Biochemist: What is the target?

Structural biologist: A DUF1801 domain-containing protein from Mucilaginibacter, or possibly one domain of it. The site is a group of strands and neighbouring loops, mixing aromatic and charged side chains.

Biochemist: The target sequence is: MQELDLFYLQLEEPNKSSLSTLRQHILAFDSHVTEAWKFNMPFFFYKGNRFCYFKVGRKLGTPYLGFNDGKWIDHPELVFEERSRIKIFMVDPNRELPVETINSILKAAIAIYD

The starting nanobody, numbered sequentially rather than by an antibody scheme, is: EVQLVESGGGLVQAGGFLRLSCELRGSSSNLKIQAWFRQAPGKEREFVAGMHTVTYYAEFVKGRFTISRDNAKSTVYLQMSSLKPEDTAIYFCARASYLGDVDLPEEYDYWGRGTQVTVSS

The two are predicted to dock like this:
């Protein structure tokens, strides 16, 4: 998808490296994970369910991983920030990706669709 | 109980204009985020325009639509001009209490039933 790849190519560092790495981690997490460009954002799907996406927060300027059905995902690192359904995980692009935490979040997130 | 009621849809020729209205019925002063989405047959619901303290528009709008509100009537409007056949869809209004990712339907707590807009060539 040209728009999807363009999103990552147009990012400035350190967001570019951070989100490009996280993209590959999410895709590799499970063979049923796929990606598509939706709602002007890179979305990830698990068994056809649109379950998470990347966004760069306007106010904070940092990227986050949003979970569309976050309300039903019980994980201490996911927060609503006053939303009623979506939960987010803030990504610090200036630090190493917390792969163990991200994997535990992804495990909890995809479990609601099994 | 909160209810959103859309009106103003109909059949119009390409290049024409329509004004959609969405009245909030019921009591909720917390629902300050207001948006219009649309859904064409066989497609996912997509963002058109949104409003909180500033306005937001989908790229395809390109200045053709204007979102506005009348708080005394608890009503939000979508003024549509230069309509094209690809604007044909059911248009839904939606409201939320928190400004998250304005483009995402999952951010919105309440939805209307929609109003049909058909643009003929």
């Amino acid at each position: 998808m040209q728009e999807l790849d363009l999103f990552y190519l147009q990012l400035e560092e350190p967001n570019k490296s951070s989100l490009s790495t996280l993209r590959q981690h999410i895709l590799a997490f499970d063979s049923h994970v796929t990606e598509a460009w939706k709602f002007n954002m890179p979305f990830f799907f698990y068994k056809g369910n649109r379950f998470c996406y990347f966004k760069v927060g306007r106010k904070l300027g940092t990227p986050y991983l949003g979970f569309n059905d976050g309300k039903w995902i019980d994980h201490p690192e996911l927060v609503f920030e006053e939303r009623s359904r979506i939960k987010i995980f803030m990504v610090d692009p200036n630090r190493e990706l917390p792969v163990e935490t991200i994997n535990s979040i992804l495990k909890a997130a995809i479990a609601i669709y099994d | 109980e909160v209810q959103l009621v859309e009106s103003g849809g109909g059949l119009v020729q390409a290049g024409g204009f329509l004004r959609l209205s969405c009245e909030l019925r019921g009591s909720s002063s917390n629902l300050k985020i207001q948006a219009w989405f649309r859904q064409a047959p066989g497609k996912e619901r997509e963002f058109v325009a949104g409003m909180h303290t500033v306005t937001y528009y989908a790229e395809f709008v390109k200045g053709r639509f204007t979102i506005s509100r009348d708080n005394a009537k608890s009503t939000v409007y979508l003024q549509m001009s230069s309509l094209k056949p690809e604007d044909t869809a059911i248009y839904f209004c939606a409201r939320a209490s928190y400004l998250g990712d304005v483009d995402l339907p999952e951010e919105y707590d309440y939805w209307g039933r929609g109003t049909q807009v058909t643009v003929s060539s």

How do they meet?

Structural biologist: Mostly through the binder's CDR3 loop, residues 97 to 109 being the stretch to watch. Its Leu104 lies against target Phe39, Met41, Phe43, Tyr53 and Ile86, while its Glu106 and Glu107 pair with target Arg50 and Arg83. All structures and binding outcomes here are computed predictions, not measurements.

Biochemist: Taking the start as the reference, how would you classify a binder variant with histidine 52 to lysine and tyrosine 98 to glycine?

Structural biologist: Affinity-enhancing, by prediction, so it becomes the reference. Position 52, in CDR2, makes no lasting contact either way. Tyr98 rested against target Glu81, Glu82 and Arg83; glycine only brushes that loop, but neighbouring Leu99 gains a backbone hydrogen bond with Glu82. Removing the ring may let the backbones approach, though neither edit is tested alone.

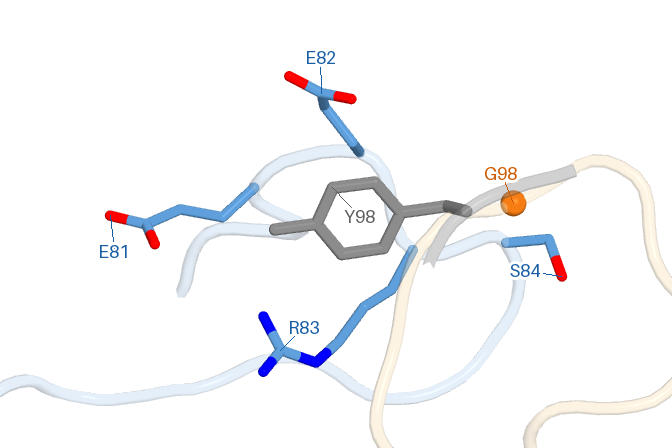
Tyrosine 98 to glycine beside target Glu81 to Ser84, with the old side chain gray, the new one orange and target residues blue. Here and below, any dashes link polar atoms that lie close in one sampled model; some don't hold up in repeat predictions, and the text doesn't count them.

Biochemist: Do leucine 104 to glutamate and proline 105 to alanine make a better or a worse binder?

Structural biologist: A far worse one, as predicted, with no reliable placement on the target. Leu104 covered the hydrophobic patch and Pro105 touched target Phe39. Burying a charge there is probably costly, and losing proline may loosen the loop.

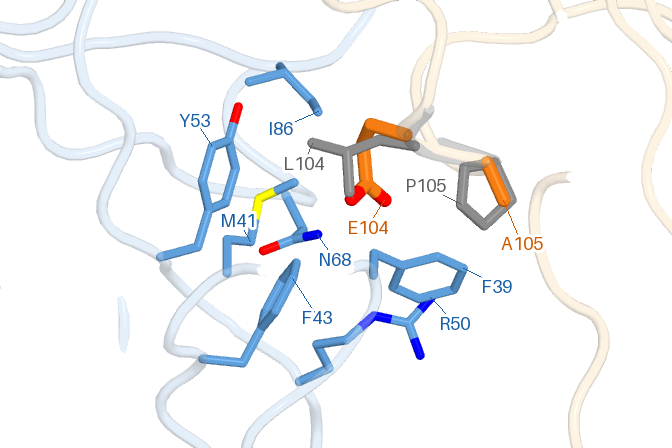
Leucine 104 to glutamate and proline 105 to alanine, overlaid on the earlier pose near target Phe39, Met41 and Phe43.

Biochemist: What happens with proline 105 to alanine and aspartate 109 to glutamate?

Structural biologist: Predicted binding gets much weaker, and the pose is uncertain. The edits disturb Pro105's contact with target Phe39 and Asp109's hydrogen bond to target Ser84. Alanine 105 is common to both setbacks, but it never appears alone.

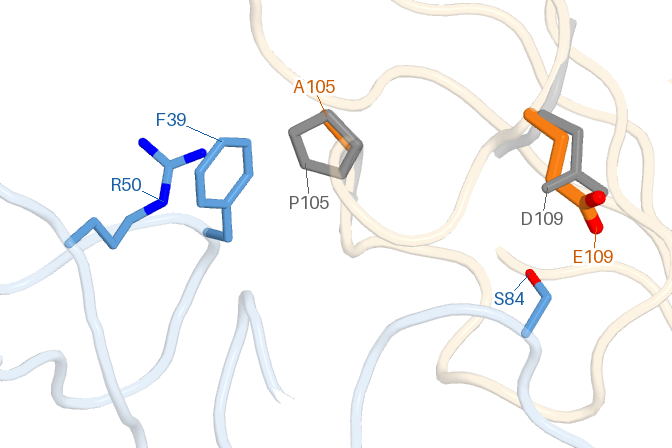
Proline 105 to alanine and aspartate 109 to glutamate, overlaid on the earlier pose near target Phe39 and Ser84.

Biochemist: Is aspartate 103 to glycine expected to increase affinity?

Structural biologist: No, little change is expected, and the reference stays. The salt bridge to target Lys55 goes, as do several of Asp101's polar contacts. New bonds from Glu106 and Asp109 to target Arg85 may compensate.

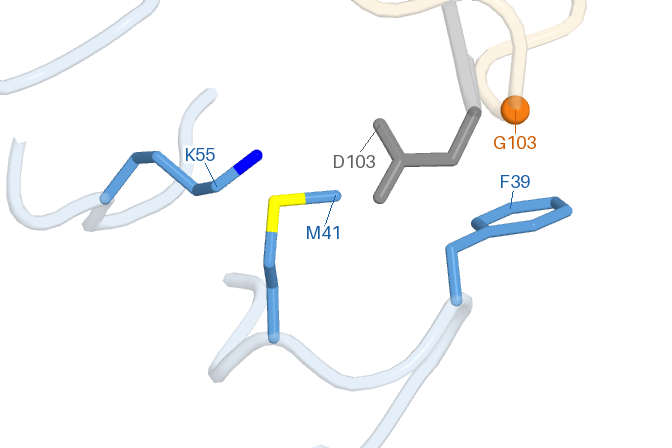
Aspartate 103 to glycine near target Phe39, Met41 and Lys55.

Biochemist: True or false: with glutamate 59 to tyrosine and leucine 104 to methionine, it binds less well than the reference.

Structural biologist: True, in the prediction. Binder position 59, in CDR2, has no stable contact before or after. Methionine keeps most of leucine's partners but loses target Phe39, which could explain the drop, although the edits aren't separated.

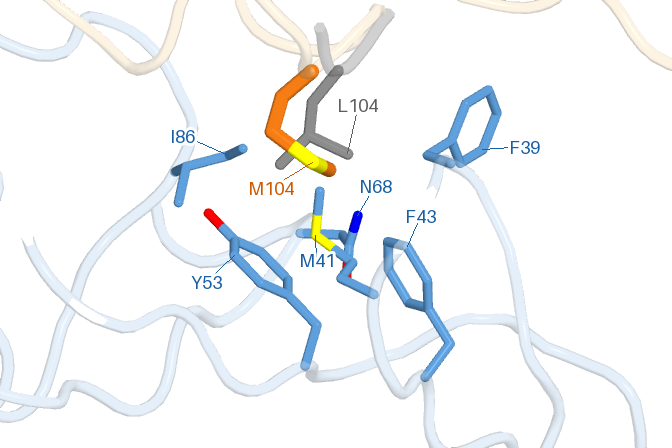
Leucine 104 to methionine among target Phe39, Met41, Phe43, Tyr53 and Ile86.

Biochemist: How would you classify aspartate 101 to asparagine with glutamate 106 to lysine?

Structural biologist: Strongly affinity-reducing in the model, with no trustworthy pose. Asp101 paired with target Arg83 and hydrogen-bonded to Tyr53 and Tyr64; Glu106 paired with target Arg50. Neutralizing one acid and reversing the other probably suits this basic surface poorly.

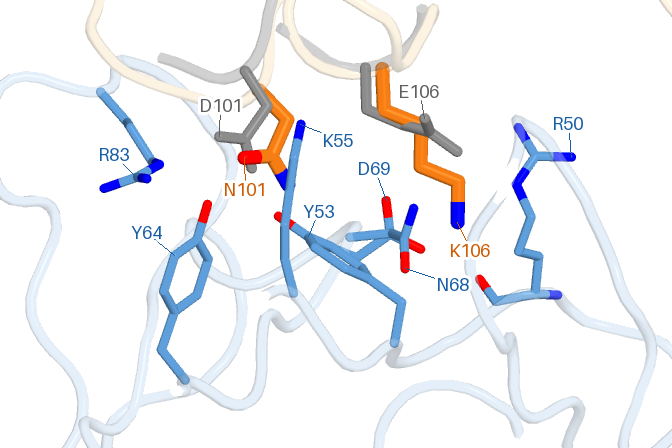
Aspartate 101 to asparagine and glutamate 106 to lysine, overlaid on the earlier pose near target Arg50, Lys55 and Arg83.

Biochemist: Better or worse with leucine 99 to valine and leucine 104 to phenylalanine?

Structural biologist: A better predicted binder, and the new reference. Phe104 keeps the patch, exchanging target Ile86 for Lys55, and a ring plausibly suits its aromatic neighbours. Val99 gives up leucine's packing against target Glu82 but keeps the backbone bond. Meanwhile, binder Gly98 gains hydrogen bonds with target Ser84, including one between backbones, and binder Lys52 now forms a salt bridge with Glu82.

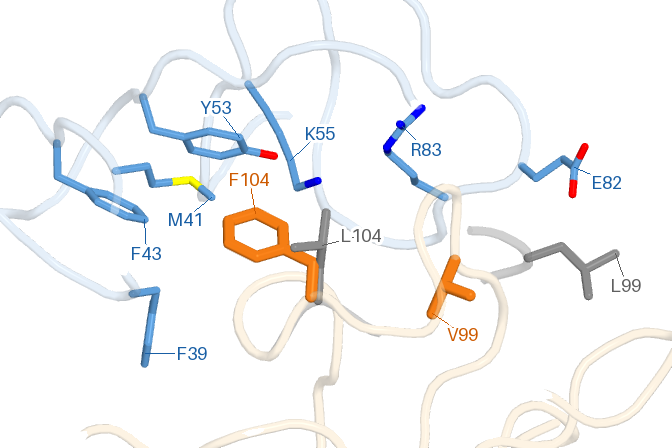
Leucine 99 to valine and leucine 104 to phenylalanine near target Phe39, Phe43, Tyr53 and Glu82, with the old binder overlaid on the new pose.

Biochemist: What happens with lysine 52 to serine and aspartate 101 to lysine?

Structural biologist: Modelled binding falls sharply, and no pose is convincing. Serine cannot keep the salt bridge to target Glu82, and lysine would put a positive charge where Asp101 paired with target Lys55 and Arg83. Either could be responsible.

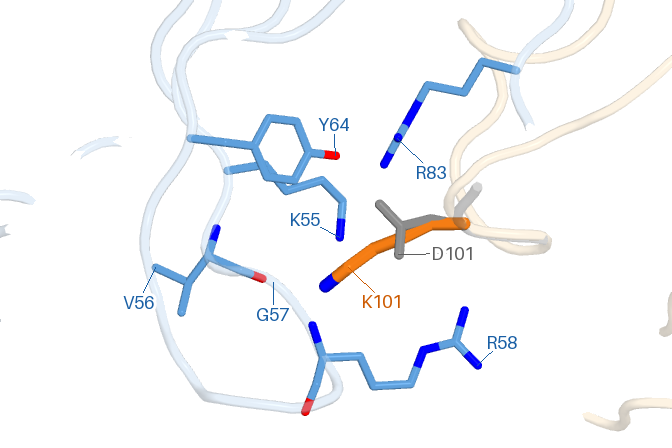
Aspartate 101 to lysine, overlaid on the earlier pose near target Lys55, Tyr64 and Arg83.

Biochemist: Should glycine 100 to tryptophan with phenylalanine 104 to arginine raise affinity?

Structural biologist: No, a large decrease is expected, without a dependable pose. Gly100 only grazed target Glu82 and Arg83, while Phe104 covered the hydrophobic patch. I suspect the charge at 104, as with glutamate, but tryptophan's bulk may contribute.

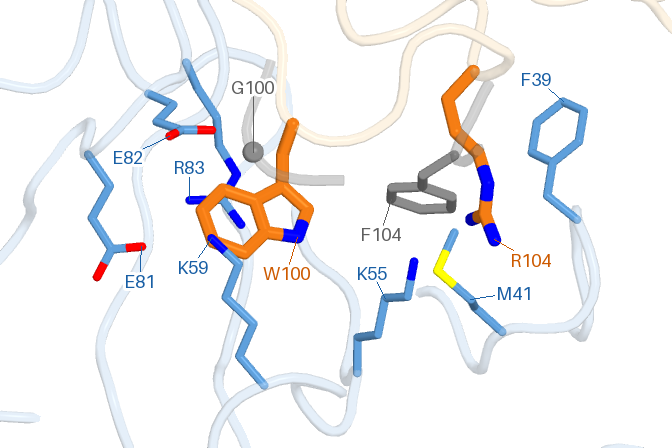
Glycine 100 to tryptophan and phenylalanine 104 to arginine near target Phe39, Met41, Glu82 and Arg83.

Biochemist: True or false: glycine 100 to phenylalanine with glutamate 106 to tyrosine weakens binding.

Structural biologist: True, as computed. Phe100 gains contact with target Lys59 and Glu81 to Arg83, and Tyr106 reaches target Phe39 and Tyr53. But the salt bridge to target Arg50 becomes a hydrogen bond, and Asp101 loses target Tyr64 and Arg83. The added packing apparently doesn't repay those losses.

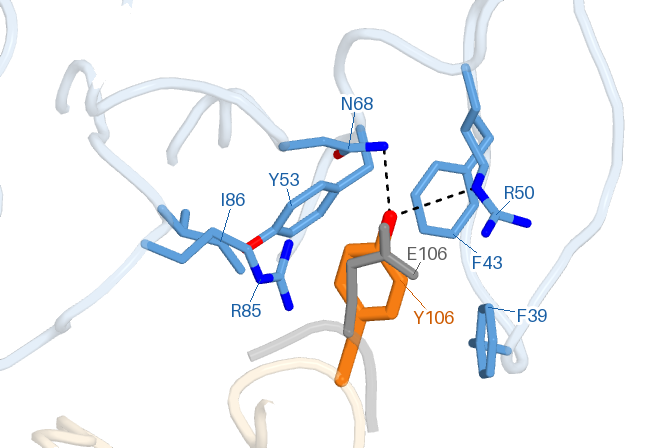
Glutamate 106 to tyrosine near target Phe39, Arg50, Tyr53 and Asn68.

Biochemist: How would you classify valine 102 to proline?

Structural biologist: Neutral in predicted affinity, so it isn't kept. Valine had no consistent partner. Proline leans on target Arg58, whose backbone gains a hydrogen bond from Asp101, but these additions seem to count for little.

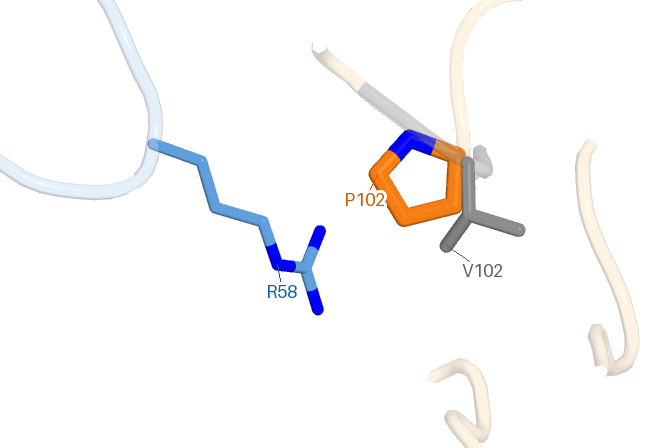
Valine 102 to proline beside target Arg58.

Biochemist: Better or worse with serine 97 to threonine and glycine 100 to phenylalanine?

Structural biologist: Neither; the prediction is comparable, and the reference stands. Thr97 sits more fully against target Ser84 and Phe100 against Glu82 and Arg83, while Asp101 again loses target Tyr64 and Arg83. Since Phe100 is tolerated here, Tyr106 looks the likelier cause of the earlier drop.

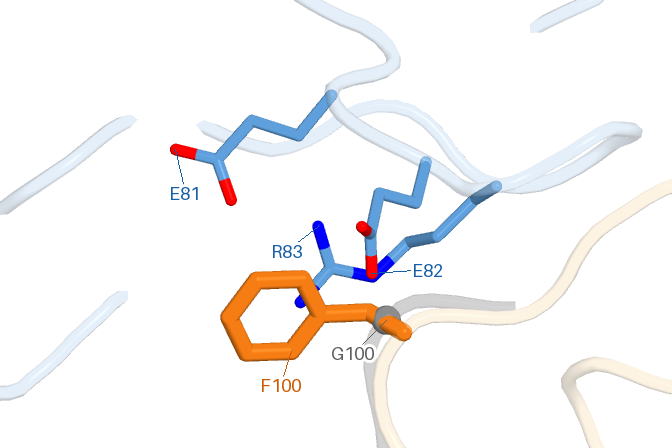
Glycine 100 to phenylalanine beside target Glu81, Glu82 and Arg83.

Biochemist: What happens if we take valine 99 back to leucine?

Structural biologist: Predicted binding gets much weaker. Leucine keeps the backbone bond and regains packing with target Glu82, yet Lys52's salt bridge and Gly98's bonds to target Ser84 disappear. So valine matters in its own right, at least alongside Phe104, perhaps because its compact, branched shape favors an extended backbone.

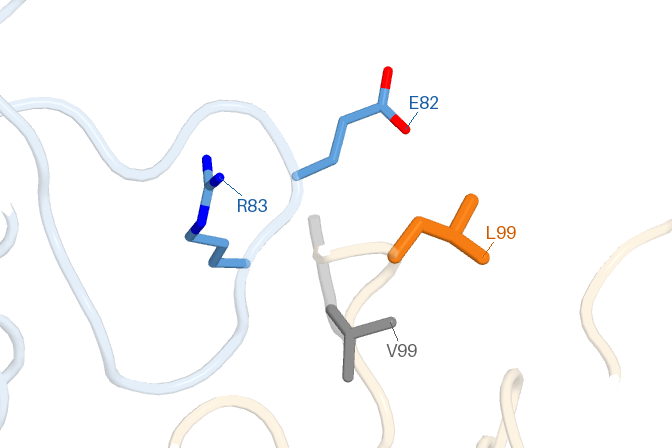
Valine 99 to leucine beside target Glu82 and Arg83.

Biochemist: Is glycine 98 to tyrosine with proline 105 to valine expected to increase affinity?

Structural biologist: No, a steep decrease is expected. Val105 still touches target Phe39. Tyr98 rests on target Glu82 and Arg83, but the backbone bonds at 98 and 99 are lost, along with Lys52's salt bridge. The ring may hold the two loops apart.

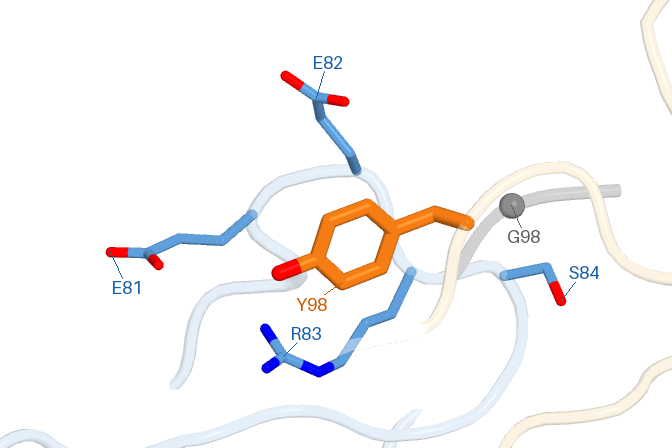
Glycine 98 to tyrosine beside target Glu81 to Ser84.

Biochemist: True or false: proline 105 to valine with tyrosine 108 to asparagine binds less well.

Structural biologist: True, by prediction. Position 105 keeps target Phe39, and 108 only skims target Arg85 either way. Yet Gly98's bonds to target Ser84 and Lys52's salt bridge vanish, suggesting an indirect effect on loop shape from either edit.

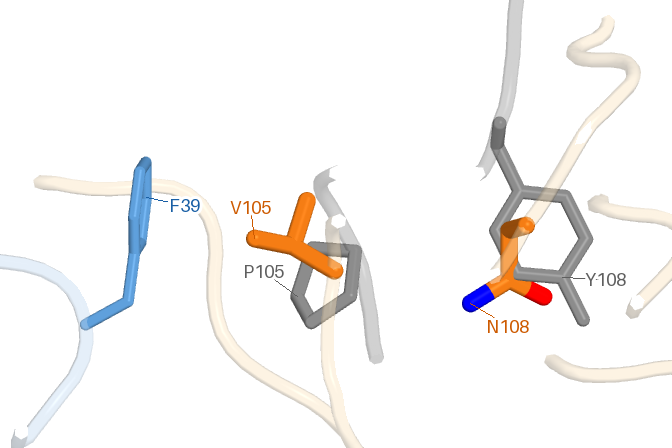
Proline 105 to valine and tyrosine 108 to asparagine, with target Phe39.

Biochemist: How would you classify phenylalanine 104 to serine?

Structural biologist: Affinity-reducing, in the model. Serine loses target Phe39 and Phe43 and hardly reaches Met41, Tyr53 or Lys55. Gly98's backbone pairing goes too. This single edit suggests the patch needs a large nonpolar side chain.

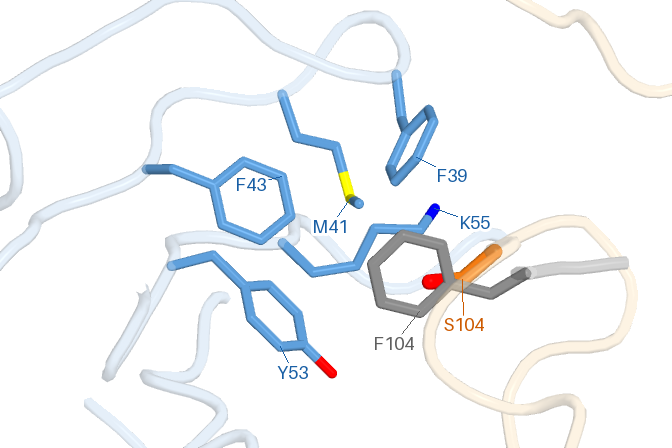
Phenylalanine 104 to serine among target Phe39, Met41, Phe43, Tyr53 and Lys55.

Biochemist: Does glycine 100 to lysine give a better or a worse binder?

Structural biologist: A better one, as predicted, and it becomes the reference. Where glycine made only glancing contact, lysine lies along target Glu82 and Arg83 and forms salt bridges with Glu81 and Glu82. Asp101 loses the same contacts it lost with Phe100, so the complementary charge is probably what tips the balance.

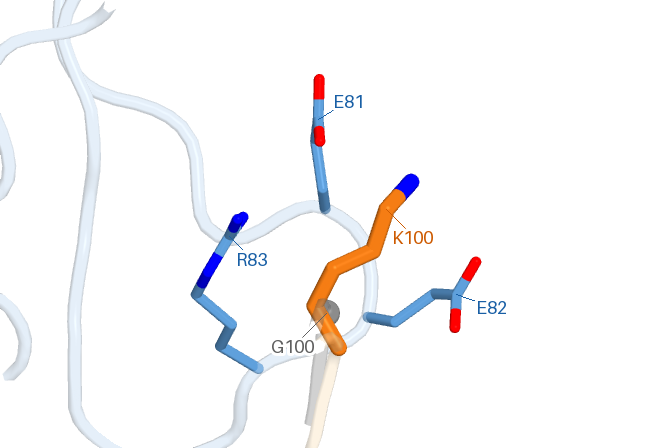
Glycine 100 to lysine beside target Glu81, Glu82 and Arg83.

Biochemist: What happens with proline 105 to methionine?

Structural biologist: Computed binding gets weaker. Methionine still touches target Phe39, but neighbouring Phe104 no longer does. Proline's rigid ring may help position that side chain.

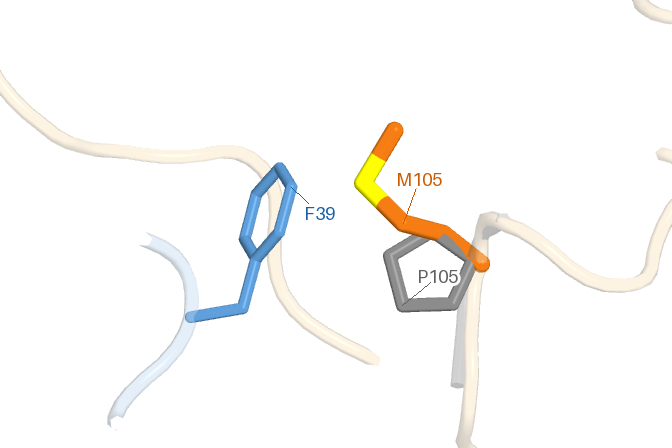
Proline 105 to methionine beside target Phe39.

Biochemist: Should valine 99 to isoleucine with aspartate 109 to histidine increase affinity?

Structural biologist: No, a large decrease is expected. Ile99 keeps the backbone bond to target Glu82. His109 loses the hydrogen bond to target Ser84 and only brushes Arg85, while Glu106 loses its bonds to that arginine. This points toward 109, though the extra bulk at 99 may also matter.

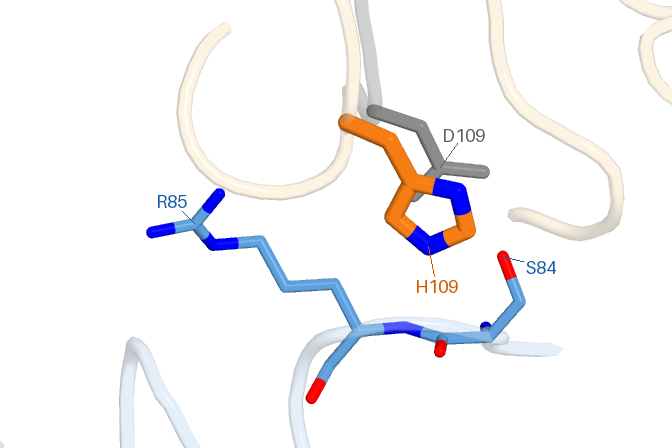
Aspartate 109 to histidine near target Ser84 and Arg85.

Biochemist: Which design is best overall?

Structural biologist: The one carrying Lys52, Gly98, Val99, Lys100 and Phe104. It is predicted to bind far better than the start, with moderate confidence in the interface.

Its sequence is: EVQLVESGGGLVQAGGFLRLSCELRGSSSNLKIQAWFRQAPGKEREFVAGMKTVTYYAEFVKGRFTISRDNAKSTVYLQMSSLKPEDTAIYFCARASGVKDVDFPEEYDYWGRGTQVTVSS

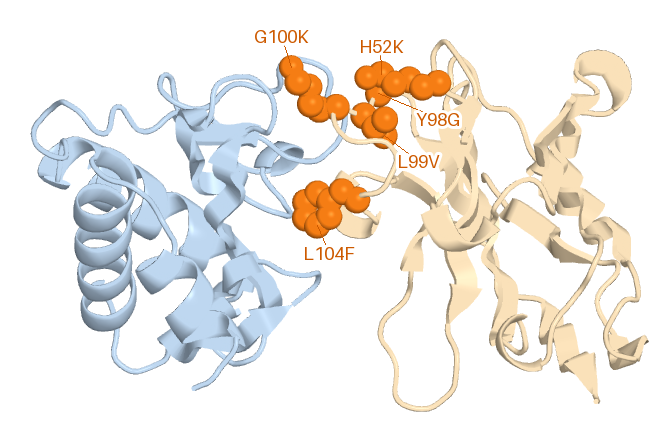
The final complex, with the target pale blue, the binder pale orange and side chains that differ from the start as orange spheres.

Biochemist: So what does this target want from a binder?

Structural biologist: The predictions favor a large hydrophobic side chain at binder position 104, phenylalanine in the best design, against target Phe39, Met41, Phe43 and Tyr53, with Pro105 beside it. They favor Gly98 and Val99, whose backbones pair with target Ser84 and Glu82, and lysines at binder 52 and 100 facing the acidic Glu81–Glu82 stretch.

Elsewhere they favor acids: binder Asp101 toward target Lys55, Glu106 toward Arg50 and Arg85, Glu107 toward Arg83, and Asp109 toward Ser84. That evidence is softer, since 101, 106 and 109 change only in paired edits and 107 is never varied. Positions 102 and 103 appear more forgiving.

They argue against charged or small polar residues at 104, replacing Pro105, larger side chains at 98 or 99, and positive charge at 101 or 106. Extra packing seems to be a poor trade when it costs the backbone hydrogen bonds or a well-placed salt bridge.